The binder covers a patch of helices and loops on a bacterial dihydrodipicolinate synthase family protein. This surface mixes a proline-rich loop with aromatic and charged side chains.

Target sequence: MFDGLSAFPLTPMDGESVDLKSLGKLVSRAAEAGADSLGVLGSTGNYAYLSREERRTVLETAVGAANGVPVLAGVGAVRTRDVLAHAGDAHSAGASALLLAPVSYQKLSDAEVFGLFETVASESDLPVVVYDNPGTTGFSFSDDLLARIARIPGVASIKIPPPPSGEVAARISKLKPGLPEQVSLGISGDWVAAEALLAGCNVWYSVIAGVLPRHARTLVDHAIAGRRDLALADSEALEPLWSLFRTYGSLRVTAALAEDLGVVPSSALPLPLRGLDSRGREKVAEAIGQCNLEA

Starting minibinder, 81 residues: SDYDDELTDEEYDAIAARIQRYLDEGKITQGQYNDLMSILDMVDYGYPNDEFLIYYPNYIKDGSPRSILLKLLDKVDEDHN

Here is the predicted structure of the unmutated complex.
């Protein structure tokens, strides 16, 4: 479950309510396309904006729709007790792993973050994925801290953010040797995924696979087979979308894309988040045409 | 806080031509070209994407896509003088 393609669907909204029917369809589409796992309640899943009850129903729906594909559950919260409550809900819903970002209002120290992962790993029966996302958490993991957390029993994978283009292979070459061999290294940032897989990442934690899972599956299959030119060409074919992800953010673009392709009825986001304005929506429509995309 | 002002069409074209010239002259890779063009487009949007920008120089001090872009372009010139 920590190799190949991990598809991260958004949490569709119907106004201010979670649209569980559409969520189930997104999960089922990704499972049918051959995703090796499904990530729900990630950043694109809006976990930080959902109540405990909303998160629980998302998890139950996703596991029910996954057709036996492992589900990774985002469990980040400000207090350790709430992280543990979400982890218990994930276990009860039938999730296969926990995705944990160090969420805080005040800045956390390295020792505080280590203690968070140590507590969650020791108190949960599910494997833990370390989620390094400084853009939303305000916490950056040093390589030393990642290596120490990776040695905690029950830590199974690390999800790292996209390095700048031109630095992807170097980042992976620096980080991966310091990790225990059994700990999977995963990349986020869809525009660097082909390079990261070719450079030795084990898994792509993919936003686009939540909407276009077959495109993502084809790219991963080429990269795993060592077909460098084909994997890079697959990624280049989606560059109009990658450009929008970099410019507008993957959450708002993915919500608009899913609506425009008709896979969800609405691109609504939970307030205070709002979707793209009319200019952004026009650019998504252009990218659909440029990439010749269909649901 | 302040968003970047939108660029005039002339300003956008001048920066885009500079980035294209760097690619044509072999000073940047295609991936670096794509990153720079996305930052240029972010200037037009006026709302920074922190998930993308946080690894770039001067993000913490300024966070302005315009300032980050111009410093990156100047860095290319410095590295190839």
């Amino acid at each position: 479950m920590f190799d190949g393609l991990s598809a991260f669907p958004l949490t569709p909204m119907d106004g201010e309510s979670v649209d569980l029917k559409s969520l189930g369809k997104l999960v089922s589409r990704a499972a049918e396309a051959g995703a090796d796992s499904l990530g729900v309640l990630g950043s694109t899943g809006n976990y930080a904006y959902l109540s405990r009850e909303e998160r629980r129903t998302v998890l139950e729906t996703a596991v029910g729709a996954a057709n036996g594909v492992p589900v990774l559950a985002g469990v980040g919260a400000v207090r350790t007790r709430d992280v543990l409550a979400h982890a218990g809900d994930a276990h009860s819903a039938g999730a296969s792993a926990l995705l944990l970002a160090p969420v805080s209002y005040q800045k956390l120290s390295d020792a505080e973050v280590f203690g968070l992962f140590e507590t969650v790993a020791s108190e949960s029966d599910l494997p833990v994925v370390v989620y390094d996302n400084p853009g939303t958490t305000g916490f950056s993991f040093s390589d030393d801290l990642l290596a120490r957390i990776a040695r905690i029993p029950g830590v199974a994978s690390i999800k790292i953010p996209p390095p700048p283009s031109g630095e992807v292979a170097a980042r992976i070459s620096k980080l991966k040797p310091g990790l225990p061999e059994q700990v999977s290294l995963g990349i986020s940032g869809d525009w660097v995924a082909a390079e990261a897989l070719l450079a030795g990442c084990n898994v792509w934690y993919s936003v686009i696979a939540g909407v276009l899972p077959r495109h993502a599956r084809t790219l991963v299959d080429h990269a795993i087979a060592g077909r460098r030119d084909l994997a890079l060409a697959d990624s280049e074919a989606l560059e109009p979308l990658w450009s929008l992800f970099r410019t507008y953010g993957s959450l708002r673009v993915t919500a608009a894309l899913a609506e425009d392709l008709g896979v969800v009825p609405s691109s609504a986001l939970p307030l205070p988040l709002r979707g793209l304005d009319s200019r952004g929506r026009e650019k998504v429509a252009e990218a659909i045409g440029q990439c010749n995309l269909e649901a | 806080s302040d968003y970047d002002d939108e660029l005039t069409d002339e300003e956008y074209d001048a920066i885009a031509a500079r980035i294209q010239r760097y690619l044509d002259e072999g000073k940047i890779t295609q991936g670096q070209y794509n990153d720079l063009m996305s930052i240029l487009d972010m200037v037009d949007y006026g709302y920074p994407n922190d998930e993308f920008l946080i690894y770039y120089p001067n993000y913490i001090k300024d966070g302005s896509p315009r300032s980050i872009l111009l410093k990156l372009l100047d860095k290319v010139d410095e590295d190839h003088n």

All structures here, and every gain or loss in binding, come from computation, and no measurement has confirmed them. Each mutant is made from the incumbent, the best design so far, and compared with it. Mutations are always in the binder.

## Mutant 1: position 35

The first mutation is aspartate 35 to glutamate, in helix 2. Asp35 hydrogen-bonds to the target's Ser165 and forms a salt bridge with its Arg246.

By the model, this mutant is far less likely to bind, and it has no reliable placement on the target. The charge is unchanged, so the extra methylene probably misplaces the carboxylate in this setting.

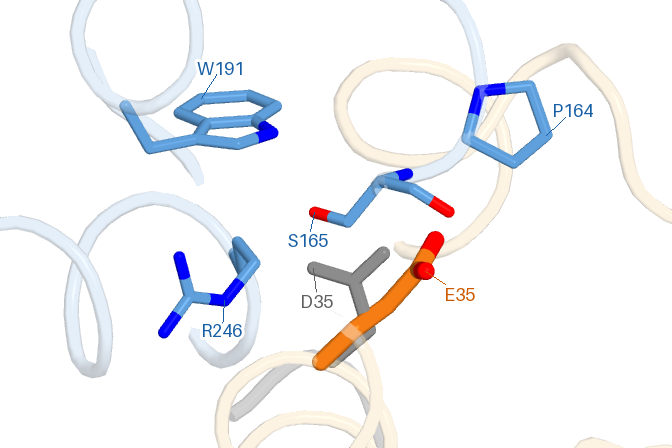
Aspartate 35 (gray) to glutamate (orange), overlaid on the incumbent's pose, with target Ser165 and Arg246 (blue). Here and below, any dashes link polar atoms that lie close in one sampled model; a bond that most other predictions lack is treated as absent in the text.

## Mutant 2: positions 41 and 45

Aspartate 41 to glycine comes with tyrosine 45 to leucine. Asp41 grazes target Ser243 and Thr247, while Tyr45 rests against target Tyr248.

The result is a much poorer predicted binder, with no dependable contacts to inspect. Glycine may loosen helix 2, and leucine may fit less well than a flat ring.

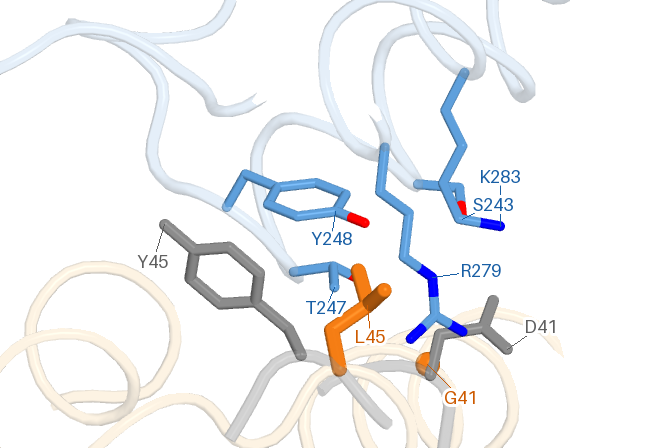
Aspartate 41 to glycine and tyrosine 45 to leucine, overlaid on the incumbent's pose near target Thr247 and Tyr248.

## Mutant 3: positions 34 and 51

Next are asparagine 34 to glutamine and glutamate 51 to isoleucine. Asn34 contacts target Glu239, and Glu51, in helix 3, contacts target Thr136.

Binding becomes far less likely by the model, which cannot place this mutant with confidence. Greasy, branched isoleucine may suit a polar site poorly, but either mutation could be responsible.

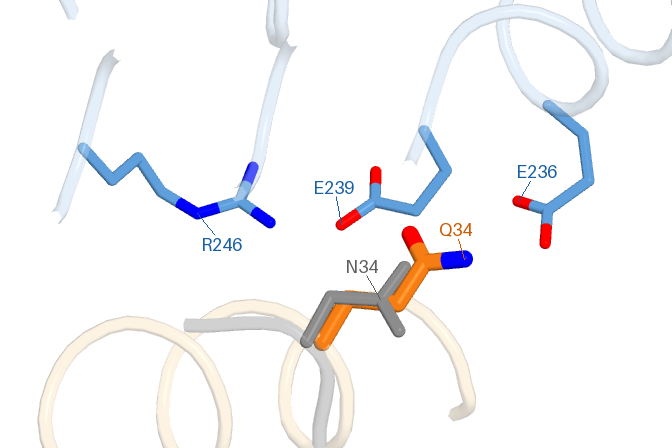
Asparagine 34 to glutamine, overlaid on the incumbent's pose near target Glu236 and Glu239.

## Mutant 4: positions 50 and 52

Helix 3 receives aspartate 50 to tyrosine and phenylalanine 52 to serine. Asp50 has no persistent partner, whereas Phe52 lies against target Trp191 and Arg246.

Predicted binding is about the same, so the starting design stays. Ser52 hydrogen-bonds to the backbone of target Arg246 but leaves Trp191, and Tyr50 finds no lasting contact. Binder Met42 and Glu51 also lose packing. Opposing effects may be cancelling.

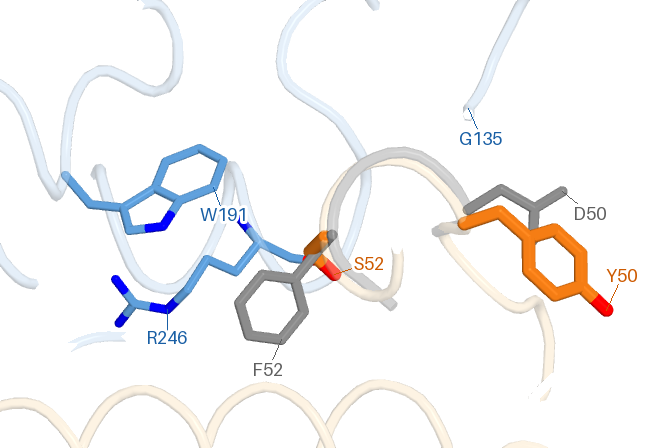
Aspartate 50 to tyrosine and phenylalanine 52 to serine, with target Gly135, Trp191 and Arg246.

## Mutant 5: positions 45, 51 and 55

This mutant combines tyrosine 45 to tryptophan, glutamate 51 to aspartate and tyrosine 55 to arginine. On the target, the old residues touch Tyr248, Thr136 and the proline loop (Pro161, Pro162, Pro164), respectively.

It is a far poorer predicted binder, of uncertain orientation. Aromatic rings pack well against proline, so a charged arginine may be unwelcome there, though bulky tryptophan or short aspartate could also contribute.

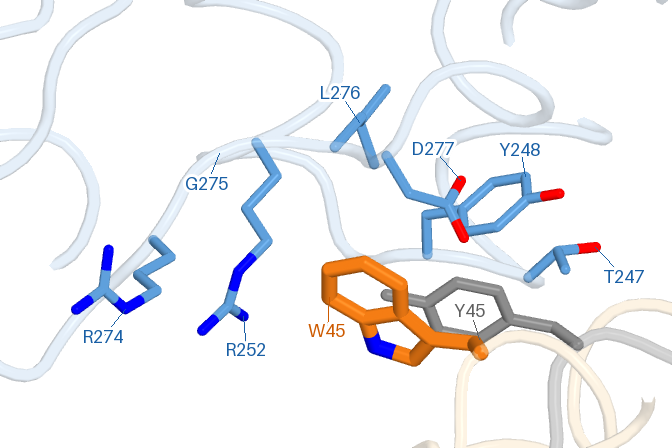
Tyrosine 45 to tryptophan, with target Tyr248, Arg252 and Asp277.

## Mutant 6: position 50

Aspartate 50 to tyrosine now appears alone, replacing a side chain with no stable target contact.

The mutant is more likely to bind, by the model, and becomes the incumbent. Tyr50 has no stable contact either, so contacts do not explain the gain. The comparison does suggest that serine 52 cancelled this benefit in mutant 4.

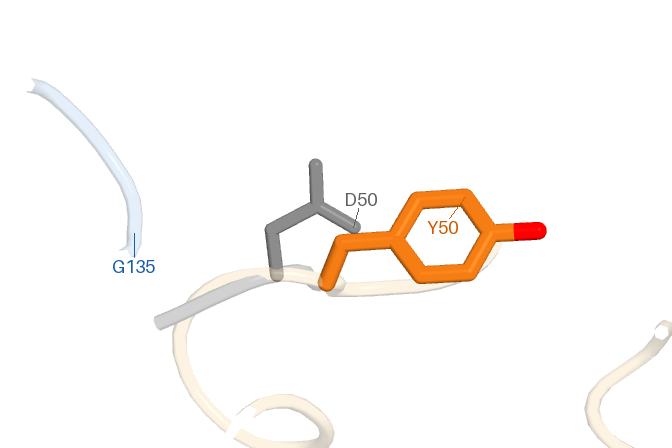
Aspartate 50 to tyrosine, with target Gly135.

## Mutant 7: position 38

The mutation is serine 38 to tyrosine. Ser38, in helix 2, hydrogen-bonds to target Arg246 and, through backbone, to target Thr247.

A much poorer predicted binder results, lacking a trustworthy bound arrangement. Serine probably fits a tight space that cannot hold a ring.

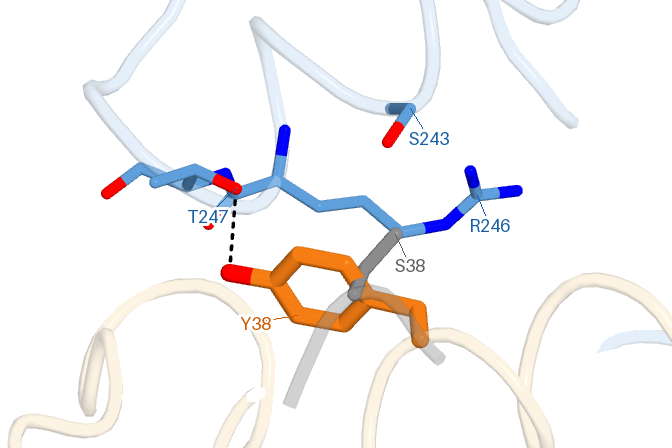
Serine 38 to tyrosine, with target Ser243, Arg246 and Thr247.

## Mutant 8: position 47

Tyrosine 47 to alanine trims a loop residue that only brushes target Thr247 and Arg252.

The model finds binding about as likely as before, and the mutation is not kept. Ala47 still skims target Thr247, and the ring apparently contributes little.

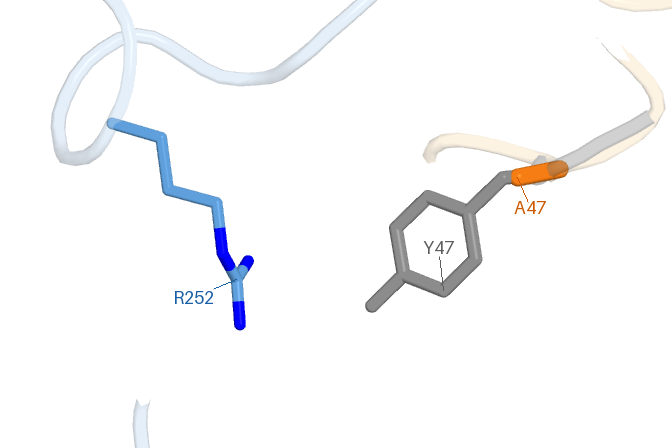
Tyrosine 47 to alanine, with target Arg252.

## Mutant 9: positions 42, 45 and 52

Methionine 42 to threonine joins tyrosine 45 to glutamate and phenylalanine 52 to tyrosine. Met42 leans on target Thr247, and Phe52 on target Trp191 and Arg246. In this incumbent, Tyr45 touches target Tyr248, Asp277 and Arg279, hydrogen-bonding to the aspartate.

The combination is a poorer predicted binder. Glu45 forms salt bridges with target Arg279 and Lys283, and Tyr52 preserves the ring's contacts, but Thr42 hardly reaches the target. Exposed salt bridges may not repay the lost packing.

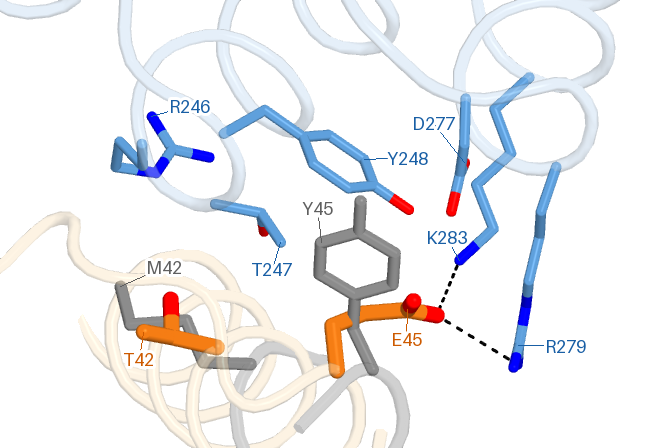
Methionine 42 to threonine and tyrosine 45 to glutamate, with target Thr247, Tyr248, Arg279 and Lys283.

## Mutant 10: positions 41, 51 and 55

Aspartate 41, glutamate 51 and tyrosine 55 all change to asparagine. Asp41 touches target Thr247, Glu51 target Gly135 and Thr136, and Tyr55 target Pro134, Pro161 and Pro162.

Predicted binding hardly moves, and the incumbent stands. Asn51 keeps target Gly135, while Asn41 and Asn55 make only glancing contact. The thinner packing leaves this tolerance unexplained.

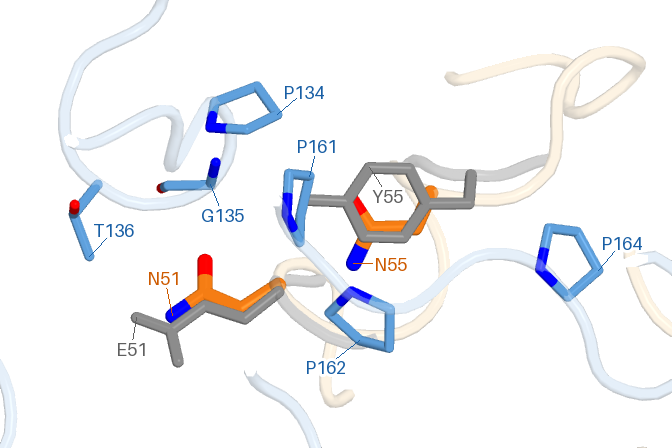
Glutamate 51 and tyrosine 55 to asparagine, with target Gly135, Pro161 and Pro162.

## Mutant 11: positions 47 and 57

Tyrosine 47 to phenylalanine is paired with proline 57 to tyrosine. Tyr47 lightly touches target Thr247 and Arg252, and Pro57 has no regular partner.

This is a better predicted binder, and both mutations carry forward. Neither position gains contacts, but binder Glu51 now hydrogen-bonds to target Asn133 and binder Tyr55 reaches target Pro163, while some other packing is lost. Removing proline may let helix 3 settle differently, though that mutation is not tested alone.

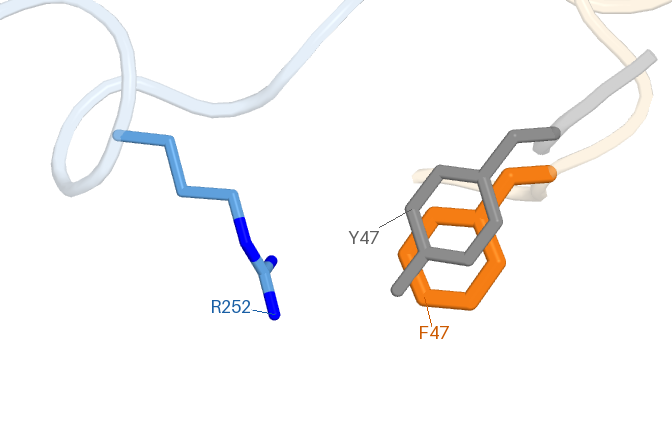
Tyrosine 47 to phenylalanine, with target Arg252.

## Mutant 12: positions 34, 35 and 54

Here the mutations are asparagine 34 to tyrosine, aspartate 35 to glutamate and isoleucine 54 to glycine. Asn34 meets target Glu239, Asp35 bonds to target Ser165 and Arg246, and Ile54 sits against target Pro134.

By the model, the mutant is more likely to bind, and it takes over as incumbent. Tyr34 adds packing and a hydrogen bond with target Glu236. Glu35 gives up the salt bridge but contacts target Pro164 and Ser165. Gly54 loses touch with the target, and binder Glu51 shifts to target Trp191 and Ser250. Glutamate 35 was very costly alone, so the changed surroundings probably accommodate its length.

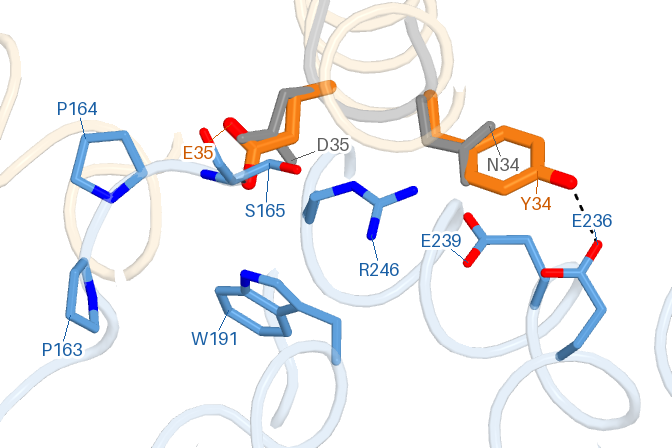
Asparagine 34 to tyrosine and aspartate 35 to glutamate, with target Pro164, Ser165, Glu236 and Glu239.

## Mutant 13: positions 47 and 49

The loop receives phenylalanine 47 to tyrosine and asparagine 49 to glycine. Phe47 grazes target Thr247 and Arg252, while Asn49 hydrogen-bonds to the backbone of target Phe245 and Arg246.

The model rates binding as less likely. Tyr47 gains a hydrogen bond to target Arg252, but glycine cannot reproduce the asparagine's bonds, which plausibly anchor the loop.

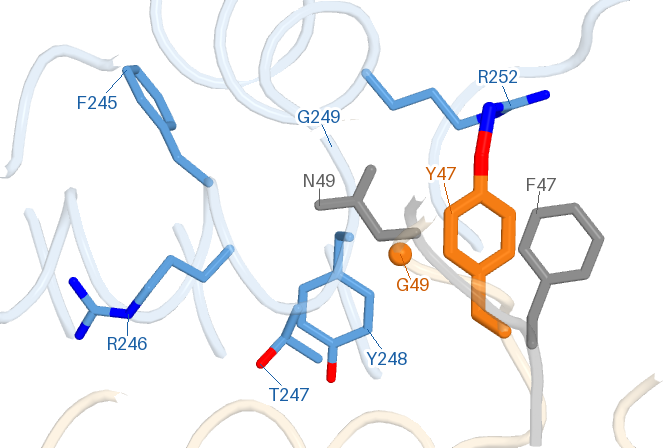
Phenylalanine 47 to tyrosine and asparagine 49 to glycine, with target Phe245, Arg246 and Arg252.

## Mutant 14: positions 47, 48 and 52

Phenylalanine 47 to tyrosine recurs, with proline 48 to tyrosine and phenylalanine 52 to valine. Phe47 makes marginal contact, Pro48 has none that lasts, and Phe52 covers target Trp191 and Arg246.

The mutant is a far poorer predicted binder. Tyr47 again bonds to target Arg252, Tyr48 finds no partner, and binder Tyr55 slips off target Pro161. Val52 keeps the same neighbors but probably fills the space less well, and losing proline may also relax the loop.

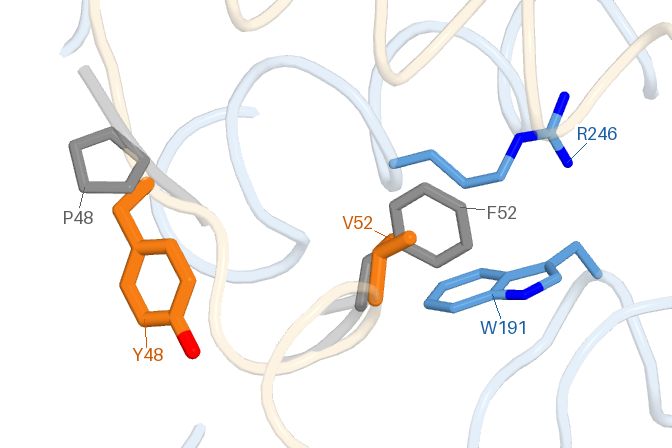
Proline 48 to tyrosine and phenylalanine 52 to valine, with target Trp191 and Arg246.

## The resulting design

Mutant 12 is the best overall, a far better predicted binder than the start, with a confidently modelled interface. It carries Tyr34, Glu35, Phe47, Tyr50, Gly54 and Tyr57.

Final sequence: SDYDDELTDEEYDAIAARIQRYLDEGKITQGQYYELMSILDMVDYGFPNYEFLGYYYNYIKDGSPRSILLKLLDKVDEDHN

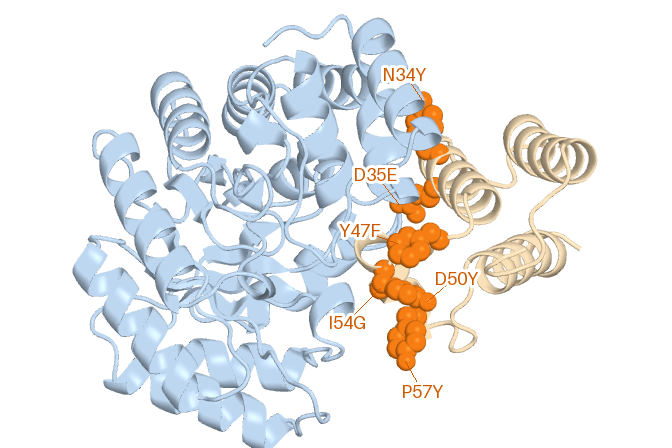
The final complex, with the target pale blue, the binder pale orange and the mutated side chains as orange spheres.

The predictions favor a binder centered on target Arg246 and Thr247, with a small serine at 38, a long nonpolar methionine at 42, a hydrogen-bonding asparagine at 49 and a phenylalanine at 52 that also meets target Trp191. Around these, they favor tyrosines at 34 and 45 against target Glu236 and Tyr248, and an acid at 35 beside target Ser165, its preferred length depending on context. Binder Tyr55 covers the proline loop, although a mutant with asparagine there holds level. Tyrosine is also favored at 50, and at 57 together with Phe47, despite little direct contact.

The predictions argue against bulk at 38 and, less cleanly because those mutations came in groups, against small residues at 52, glycine at 41 or 49, and trading packing for exposed salt bridges.